The target was AMMECR1 domain-containing protein from Plasmodiidae.

Target sequence: MVDPSISYEEKEEHIIKGEKEIVQELIENKDYICSWCFDVLKYELKNEKFDYIPPLLQSLHEKGFRIPLFVKWMKLNDVKDLGSYDYNAYELNGCIGCLNKIDILDMRHYALESSLNDKRFHPITLKNIPYLMVTITYLFNFEKCNHVYDWTIGKHGVSINFVVNKRKYSSTFLPEVAPQHNFDHKTTIKKLIRKANYKGEINDDLLKIIQVERYEGVSCSLTYTDYQKSKRMY

Starting binder sequence: SDEVRREMEKQDRRFLKYMREEYEKFLRENGGGKDPEKRREFEEFARRQLRRFLKFLEKYAKGKLIIMGIFPDDD

Predicted structure:
């Protein structure tokens, strides 16, 4: 298995795994990565320093791995559902991320932003922590669309960009947003235009100038119950 | 940009509403805020919240973060 005679170029190619392989490794290690997000949040709320970095993430950071990602927190509605992974048992409490490739260690900052600074919701408190589920979504396969409807509901997230009267407008939805709201393609594009804060008429002339990108995501989640199990496995 | 500025204004309003609600809660739960130690604790809490919010606005203005999902109408 070890190839000590691999040339420098072959070593770099061997060291630089495909993005899909790295994402699969991240998903397979979700217990430690999602647990790290819980610990980052918990120590921040306690106003205590927390400098630990999971070895997998440290290794990826040192190799310069970068990827777009979002961190989402959901809060359980009813204690009877403790430990459930059923999204219907939860309500959204924040989801913040970035479409540009970021250093994998910056995930911890997005974990804090989504829990504390998504002002659609009250900041998460220490008392909330036992009722949380964290979800990390990694993004890949960004492709330009040939037209505003050239993407697949449920498979693709969508990003729009356009300029009207020298003003730039942009917005995005992750792959799950359209299906969760039962939006069709037309409704999704309309909602994206309004999310971009464009208030003008939506007509065919506007639709012709919108630049649309589609992308894919893969997610992993961890409940507080399983976070506790993960810590006992240290 | 005008889009970023408008959203930052919405975020400012939401933050101020949150802090007002927290201050009113503090007063209800702590005898009108007469205890100097409890008042100092609230002030430290408020400074931490403001610092976190200002860092958030800076990152948002620089395009370093995206809020996912559907935005509510005005608060």
């Amino acid at each position: 298995m070890v190839d000590p005679s691999i040339s420098y170029e072959e070593k770099e190619e061997h060291i630089i795994k495909g993005e899909k392989e790295i994402v699969q490794e991240l998903i397979e290690n979700k217990d430690y990565i999602c647990s790290w997000c819980f610990d980052v949040l918990k120590y921040e709320l306690k106003n205590e320093k927390f400098d630990y970095i999971p070895p997998l993430l440290q290794s990826l950071h040192e190799k310069g791995f970068r990827i777009p990602l979002f961190v989402k927190w959901m809060k359980l509605n009813d204690v009877k559902d403790l430990g459930s992974y059923d999204y219907n048992a939860y309500e959204l409490n924040g989801c913040i991320g970035c479409l540009n490739k970021i250093d994998i260690l910056d995930m911890r900052h997005y974990a804090l932003e989504s829990s504390l600074n998504d002002k659609r919701f009250h900041p998460i408190t220490l008392k909330n922590i036992p009722y949380l589920m964290v979800t990390i979504t990694y993004l890949f396969n960004f492709e330009k669309c040939n037209h505003v409807y050239d993407w697949t509901i449920g498979k693709h997230g969508v990003s729009i960009n356009f300029v009207v009267n020298k003003r730039k407008y942009s917005s995005t939805f992750l792959p799950e947003v359209a299906p969760q709201h039962n939006f069709d393609h037309k409704t999704t594009i309309k909602k994206l235009i309004r999310k971009a804060n464009y208030k003008g008429e939506i007509n065919d002339d506007l639709l012709k100038i919108i630049q649309v990108e589609r992308y894919e995501g893969v997610s992993c989640s961890l409940t507080y119950t399983d976070y506790q199990k993960s810590k006992r496995m240290y | 940009s005008d889009e970023v500025r408008r959203e930052m204004e919405k975020q400012d309003r939401r933050f101020l509403k949150y802090m007002r609600e927290e201050y009113e809660k503090f007063l209800r739960e702590n005898g009108g805020g007469k205890d100097p130690e409890k008042r100092r604790e609230f002030e430290e809490f408020a400074r931490r919240q403001l610092r976190r919010f200002l860092k958030f606005l800076e990152k948002y203005a620089k395009g370093k973060l995206i809020i996912m999902g559907i935005f509510p109408d005005d608060d």

Every structure and every effect on binding described here was computed, not measured.

The first design carried L65A, in the binder's C-terminal loop, and was predicted to bind far worse than the starting sequence, which served as the initial reference. L65 had nestled against target I96, Y110 and E113. With alanine, the binder could no longer be placed reliably, probably because a methyl group was too small to cover this partly hydrophobic patch.

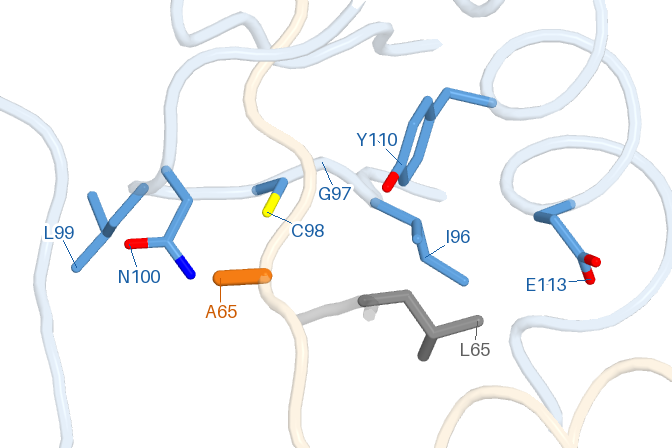
L65A laid onto the reference pose, with the old side chain in gray, the new one in orange and target residues, including I96, Y110 and E113, in blue. Only one of the repeated predictions is pictured each time, with dashes for its possible hydrogen bonds; only those that persist from model to model count as bonds in the text.

With E3Q, in the binder's first helix, the modelled interface improved. The glutamate had only grazed target K168, Y169, S170 and A196, whereas the glutamine hydrogen-bonded to the S170 backbone and rested against A196. An amide can donate a hydrogen bond where a carboxylate cannot, which may explain the gain. This design became the reference.

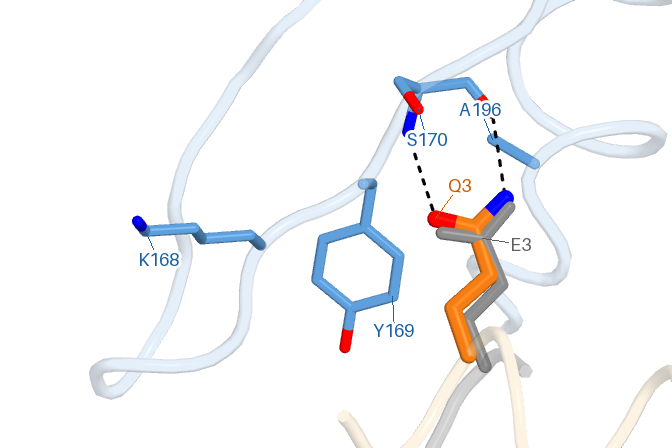
E3Q beside target K168, Y169, S170 and A196.

The loop mutation G69N had a strongly negative predicted effect. G69 had formed a backbone hydrogen bond to target K195, and the asparagine variant had no well-defined binding mode. The loop may need glycine's small size or backbone freedom here.

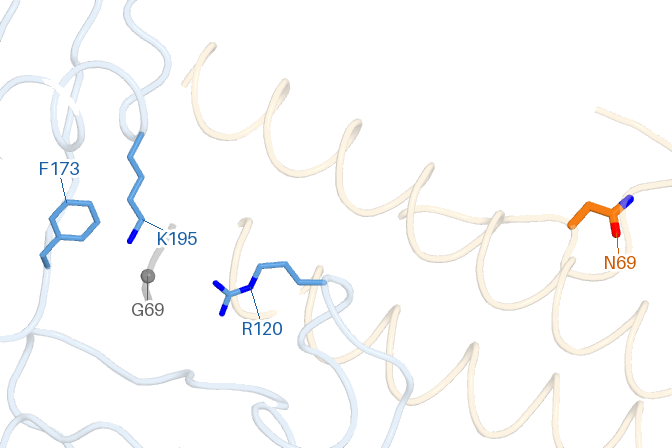
G69N superimposed on the reference pose near target R120, F173 and K195.

The design with F15W, in the first helix, was expected to be a weaker binder. F15 had made only glancing contact with target K119, yet tryptophan left the binder's placement uncertain. The larger ring may have been hard to accommodate, but so light a contact offered little explanation.

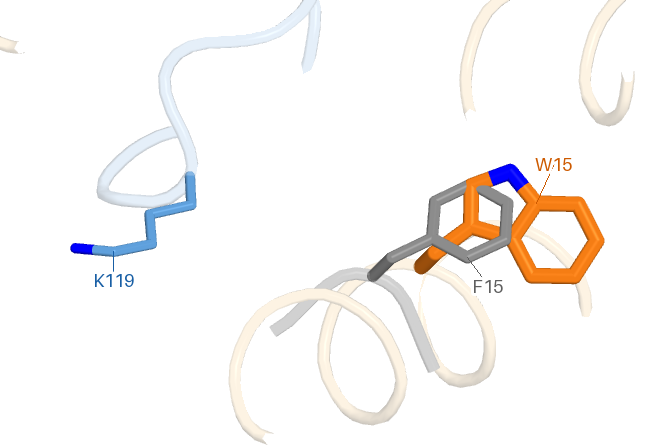
F15W next to target K119.

Further along that helix, E21Q made the modelled interface deteriorate sharply. E21 had just brushed target H122, and no dependable complex emerged with glutamine. Its charge may have mattered, although that marginal contact did not account for so large a loss.

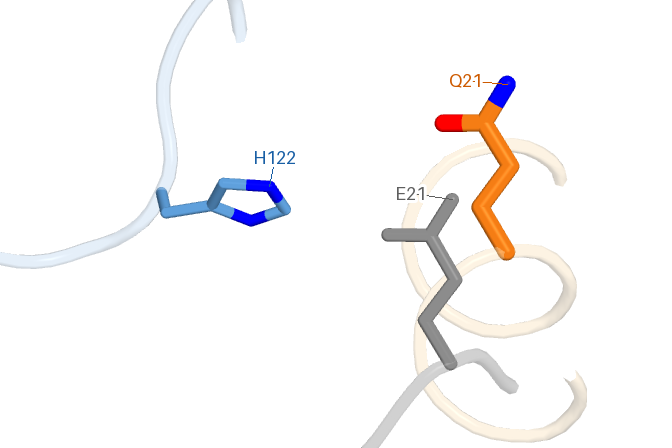
E21Q alongside target H122.

Back in the loop, M68Q gave a design predicted to bind much worse. M68 had lain among target F70, C95, T172, F173, L174 and V177, while its main chain hydrogen-bonded to the C95 backbone and to R120. The variant found no convincing position on the target. Glutamine is about as long as methionine, so its polarity was the likely problem in this largely hydrophobic pocket.

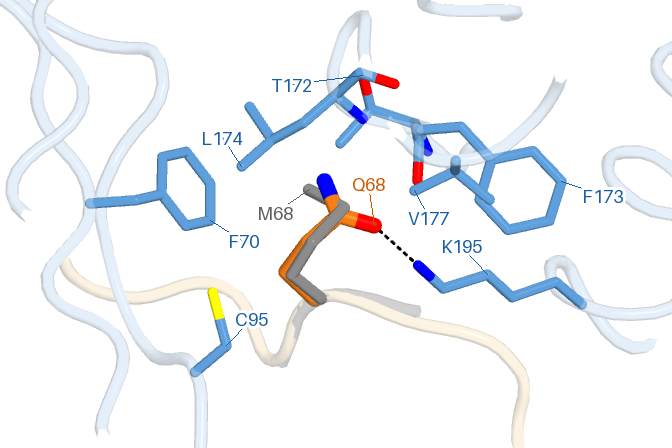
M68Q among target F70, C95, T172, F173, L174 and V177.

For D75L, at the binder's C-terminus, the predicted effect was strongly negative. D75 had held no persistent contact with the target, yet the leucine variant could not be placed with confidence. The contacts did not explain this result.

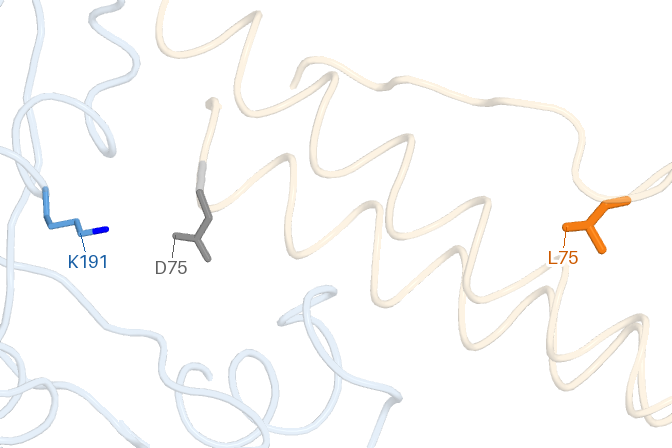
D75L laid onto the reference pose near target K191.

The M68V design was expected to be a far weaker binder. Methionine had filled the pocket around target F70, F173 and L174, whereas valine yielded no reliable complex. Valine is hydrophobic but short and branched at the beta carbon. Taken with M68Q, this suggested that the pocket needed reach as well as nonpolar character.

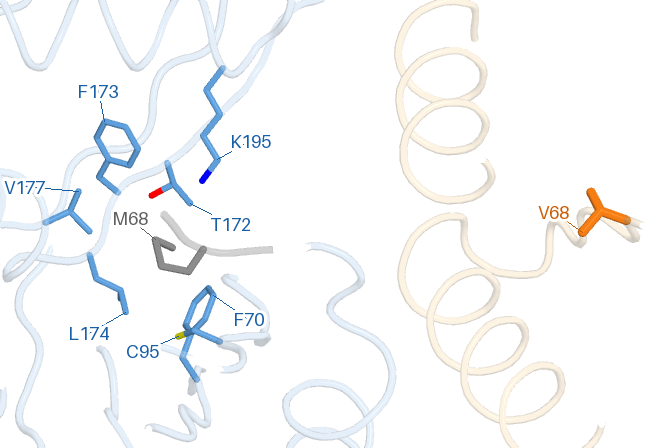
M68V overlaid on the reference pose, with target residues including F70, C95, F173 and L174.

In the second helix, R52P caused the modelled interface to deteriorate severely. R52 had formed a salt bridge with target E44, leaned on L116 and made a backbone hydrogen bond to N117. With proline, the binding mode was unresolved. Proline removes the charge and also tends to break helices, and either could have been responsible.

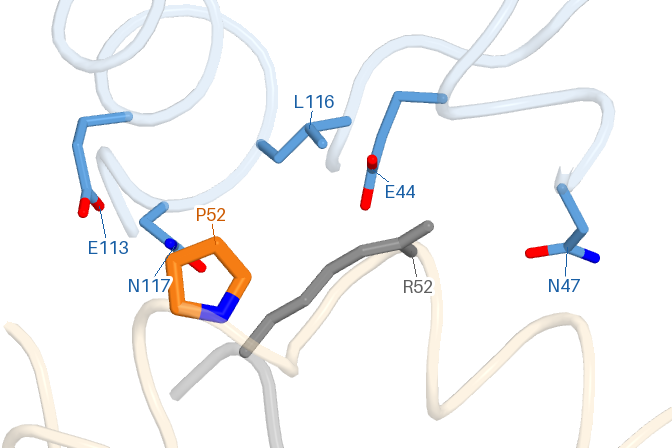
R52P placed on the reference pose near target E44, L116 and N117.

With K59W, also in the second helix, the design was predicted to bind better. The lysine's salt bridge to target E113 gave way to tryptophan packing against target D106, H109 and Y110. A broad indole presumably gained more on this partly aromatic surface than the ion pair had provided. K59W joined E3Q in the reference.

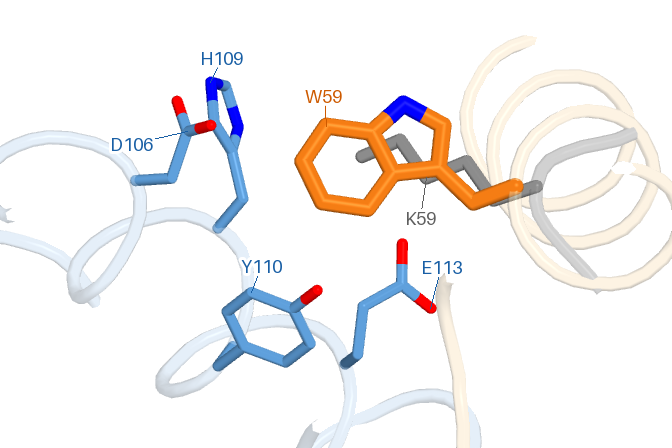
K59W with target D106, H109, Y110 and E113.

The predicted effect of F53H, in the same helix, was positive. F53 had no consistent target contact in the reference, while histidine lightly touched target N117 and K119, and binder F15 now settled against K119. A smaller, more polar ring may have suited these polar neighbours. The mutation was carried forward.

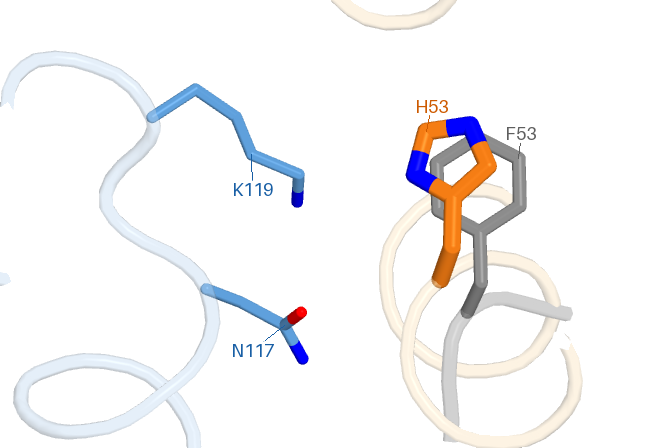
F53H near target N117 and K119.

The charge reversal R6E, in the first helix, improved the modelled interface. R6 had sat close to target R167, positive against positive, whereas glutamate formed a salt bridge with it. Binder H53 also came to rest on target K119. Turning repulsion into attraction was the likeliest cause, and this design became the reference.

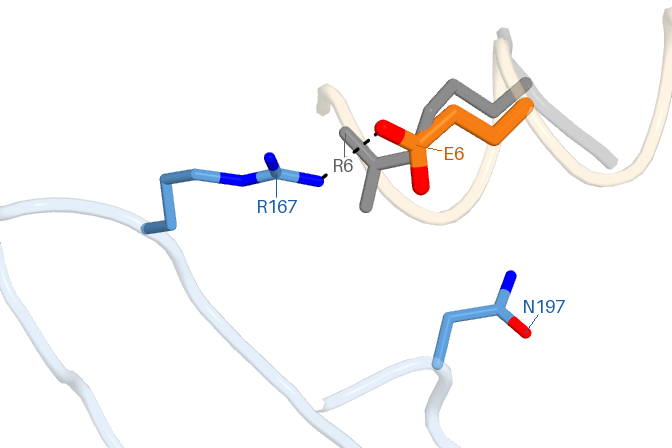
R6E beside target R167 and N197.

At the neighbouring position, E7N left predicted binding essentially unchanged. E7 had only skimmed target N197, while asparagine hydrogen-bonded to it and binder Q3 packed against it too. However, the salt bridge from binder D74 to target K199 disappeared, perhaps cancelling the gain. The mutation was not kept.

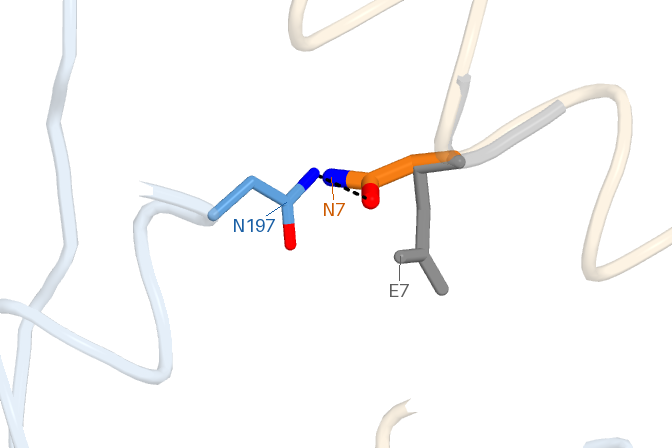
E7N next to target N197.

The design carrying F56A, in the second helix, was predicted to bind far worse. F56 had lain against target N117, but alanine scarcely reached N117 or E113. Although binder W59 regained a contact with target D106, binder Q11 and F15 lost their packing on target K119, as did binder Y18 on target H122. The ring may therefore have helped to seat the first helix as well.

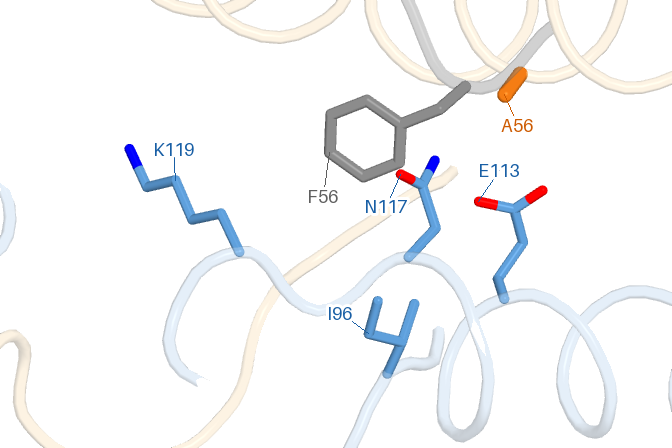
F56A with target I96, E113, N117 and K119.

With F56L, the design was likewise expected to be a much weaker binder. Leucine still packed against target N117, but binder Q11 and F15 again came away from target K119. Binder Q3 traded packing on target A196 for contacts with Y169 and S170, and binder G63 gained a backbone hydrogen bond to target N100. Touching N117 was apparently not enough, and both substitutions pointed to a need for phenylalanine's size or flat shape.

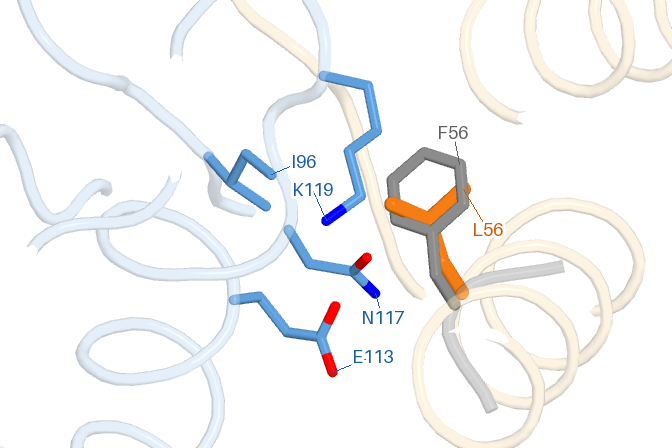
F56L amid target I96, E113, N117 and K119.

The loop mutation P72E was neutral in its predicted effect. Proline had rested on target R120, while glutamate made no lasting target contact, despite having the opposite charge to that arginine. The proline's packing thus seemed to contribute little, and the reference stayed as it was.

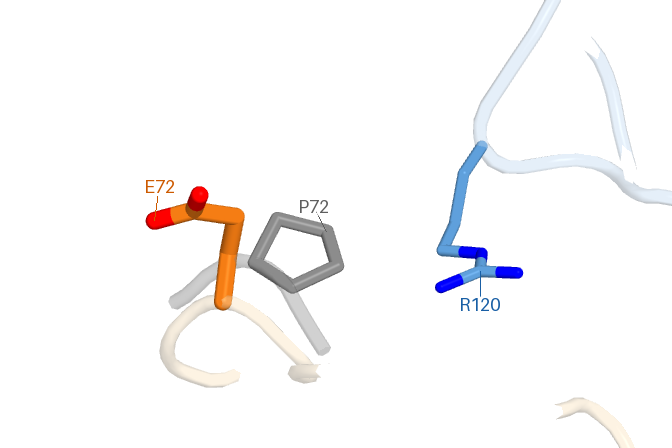
P72E beside target R120.

The best design overall combined E3Q, R6E, F53H and K59W. Its interface was modelled with confidence, and it was predicted to bind far better than the starting binder.

Final binder sequence: SDQVREEMEKQDRRFLKYMREEYEKFLRENGGGKDPEKRREFEEFARRQLRRHLKFLEWYAKGKLIIMGIFPDDD

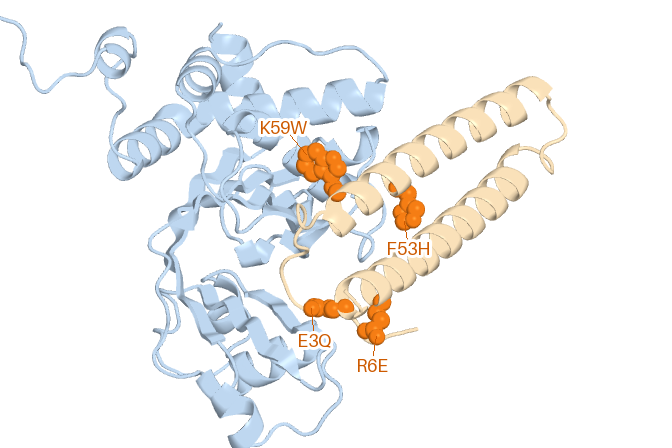
The whole final complex, with the target in pale blue, the binder in pale orange and the side chains from E3Q, R6E, F53H and K59W as orange spheres.

The predictions favored a binder anchored by its loop, with backbone hydrogen bonds from binder I66 and M68 to target G97 and C95, respectively. That loop did best with a sizeable hydrophobic side chain at 65 against target I96 and Y110, a long nonpolar one at 68 in the pocket around target F70 and F173, and glycine at 69. On the second helix, the preferred residues were arginine at 52 facing target E44, histidine at 53 near K119, phenylalanine at 56 on N117, and tryptophan at 59 against H109 and Y110. On the first helix, they were an amide at 3 for the target's S170 backbone and an acid at 6 for its R167.

The predictions argued against shrinking binder L65 or F56, making 68 polar or short, enlarging F15 or G69, putting proline at 52, and leaving a positive charge at 6. They also favored keeping the acidic binder residues E21 and D75, for reasons the contacts left unclear.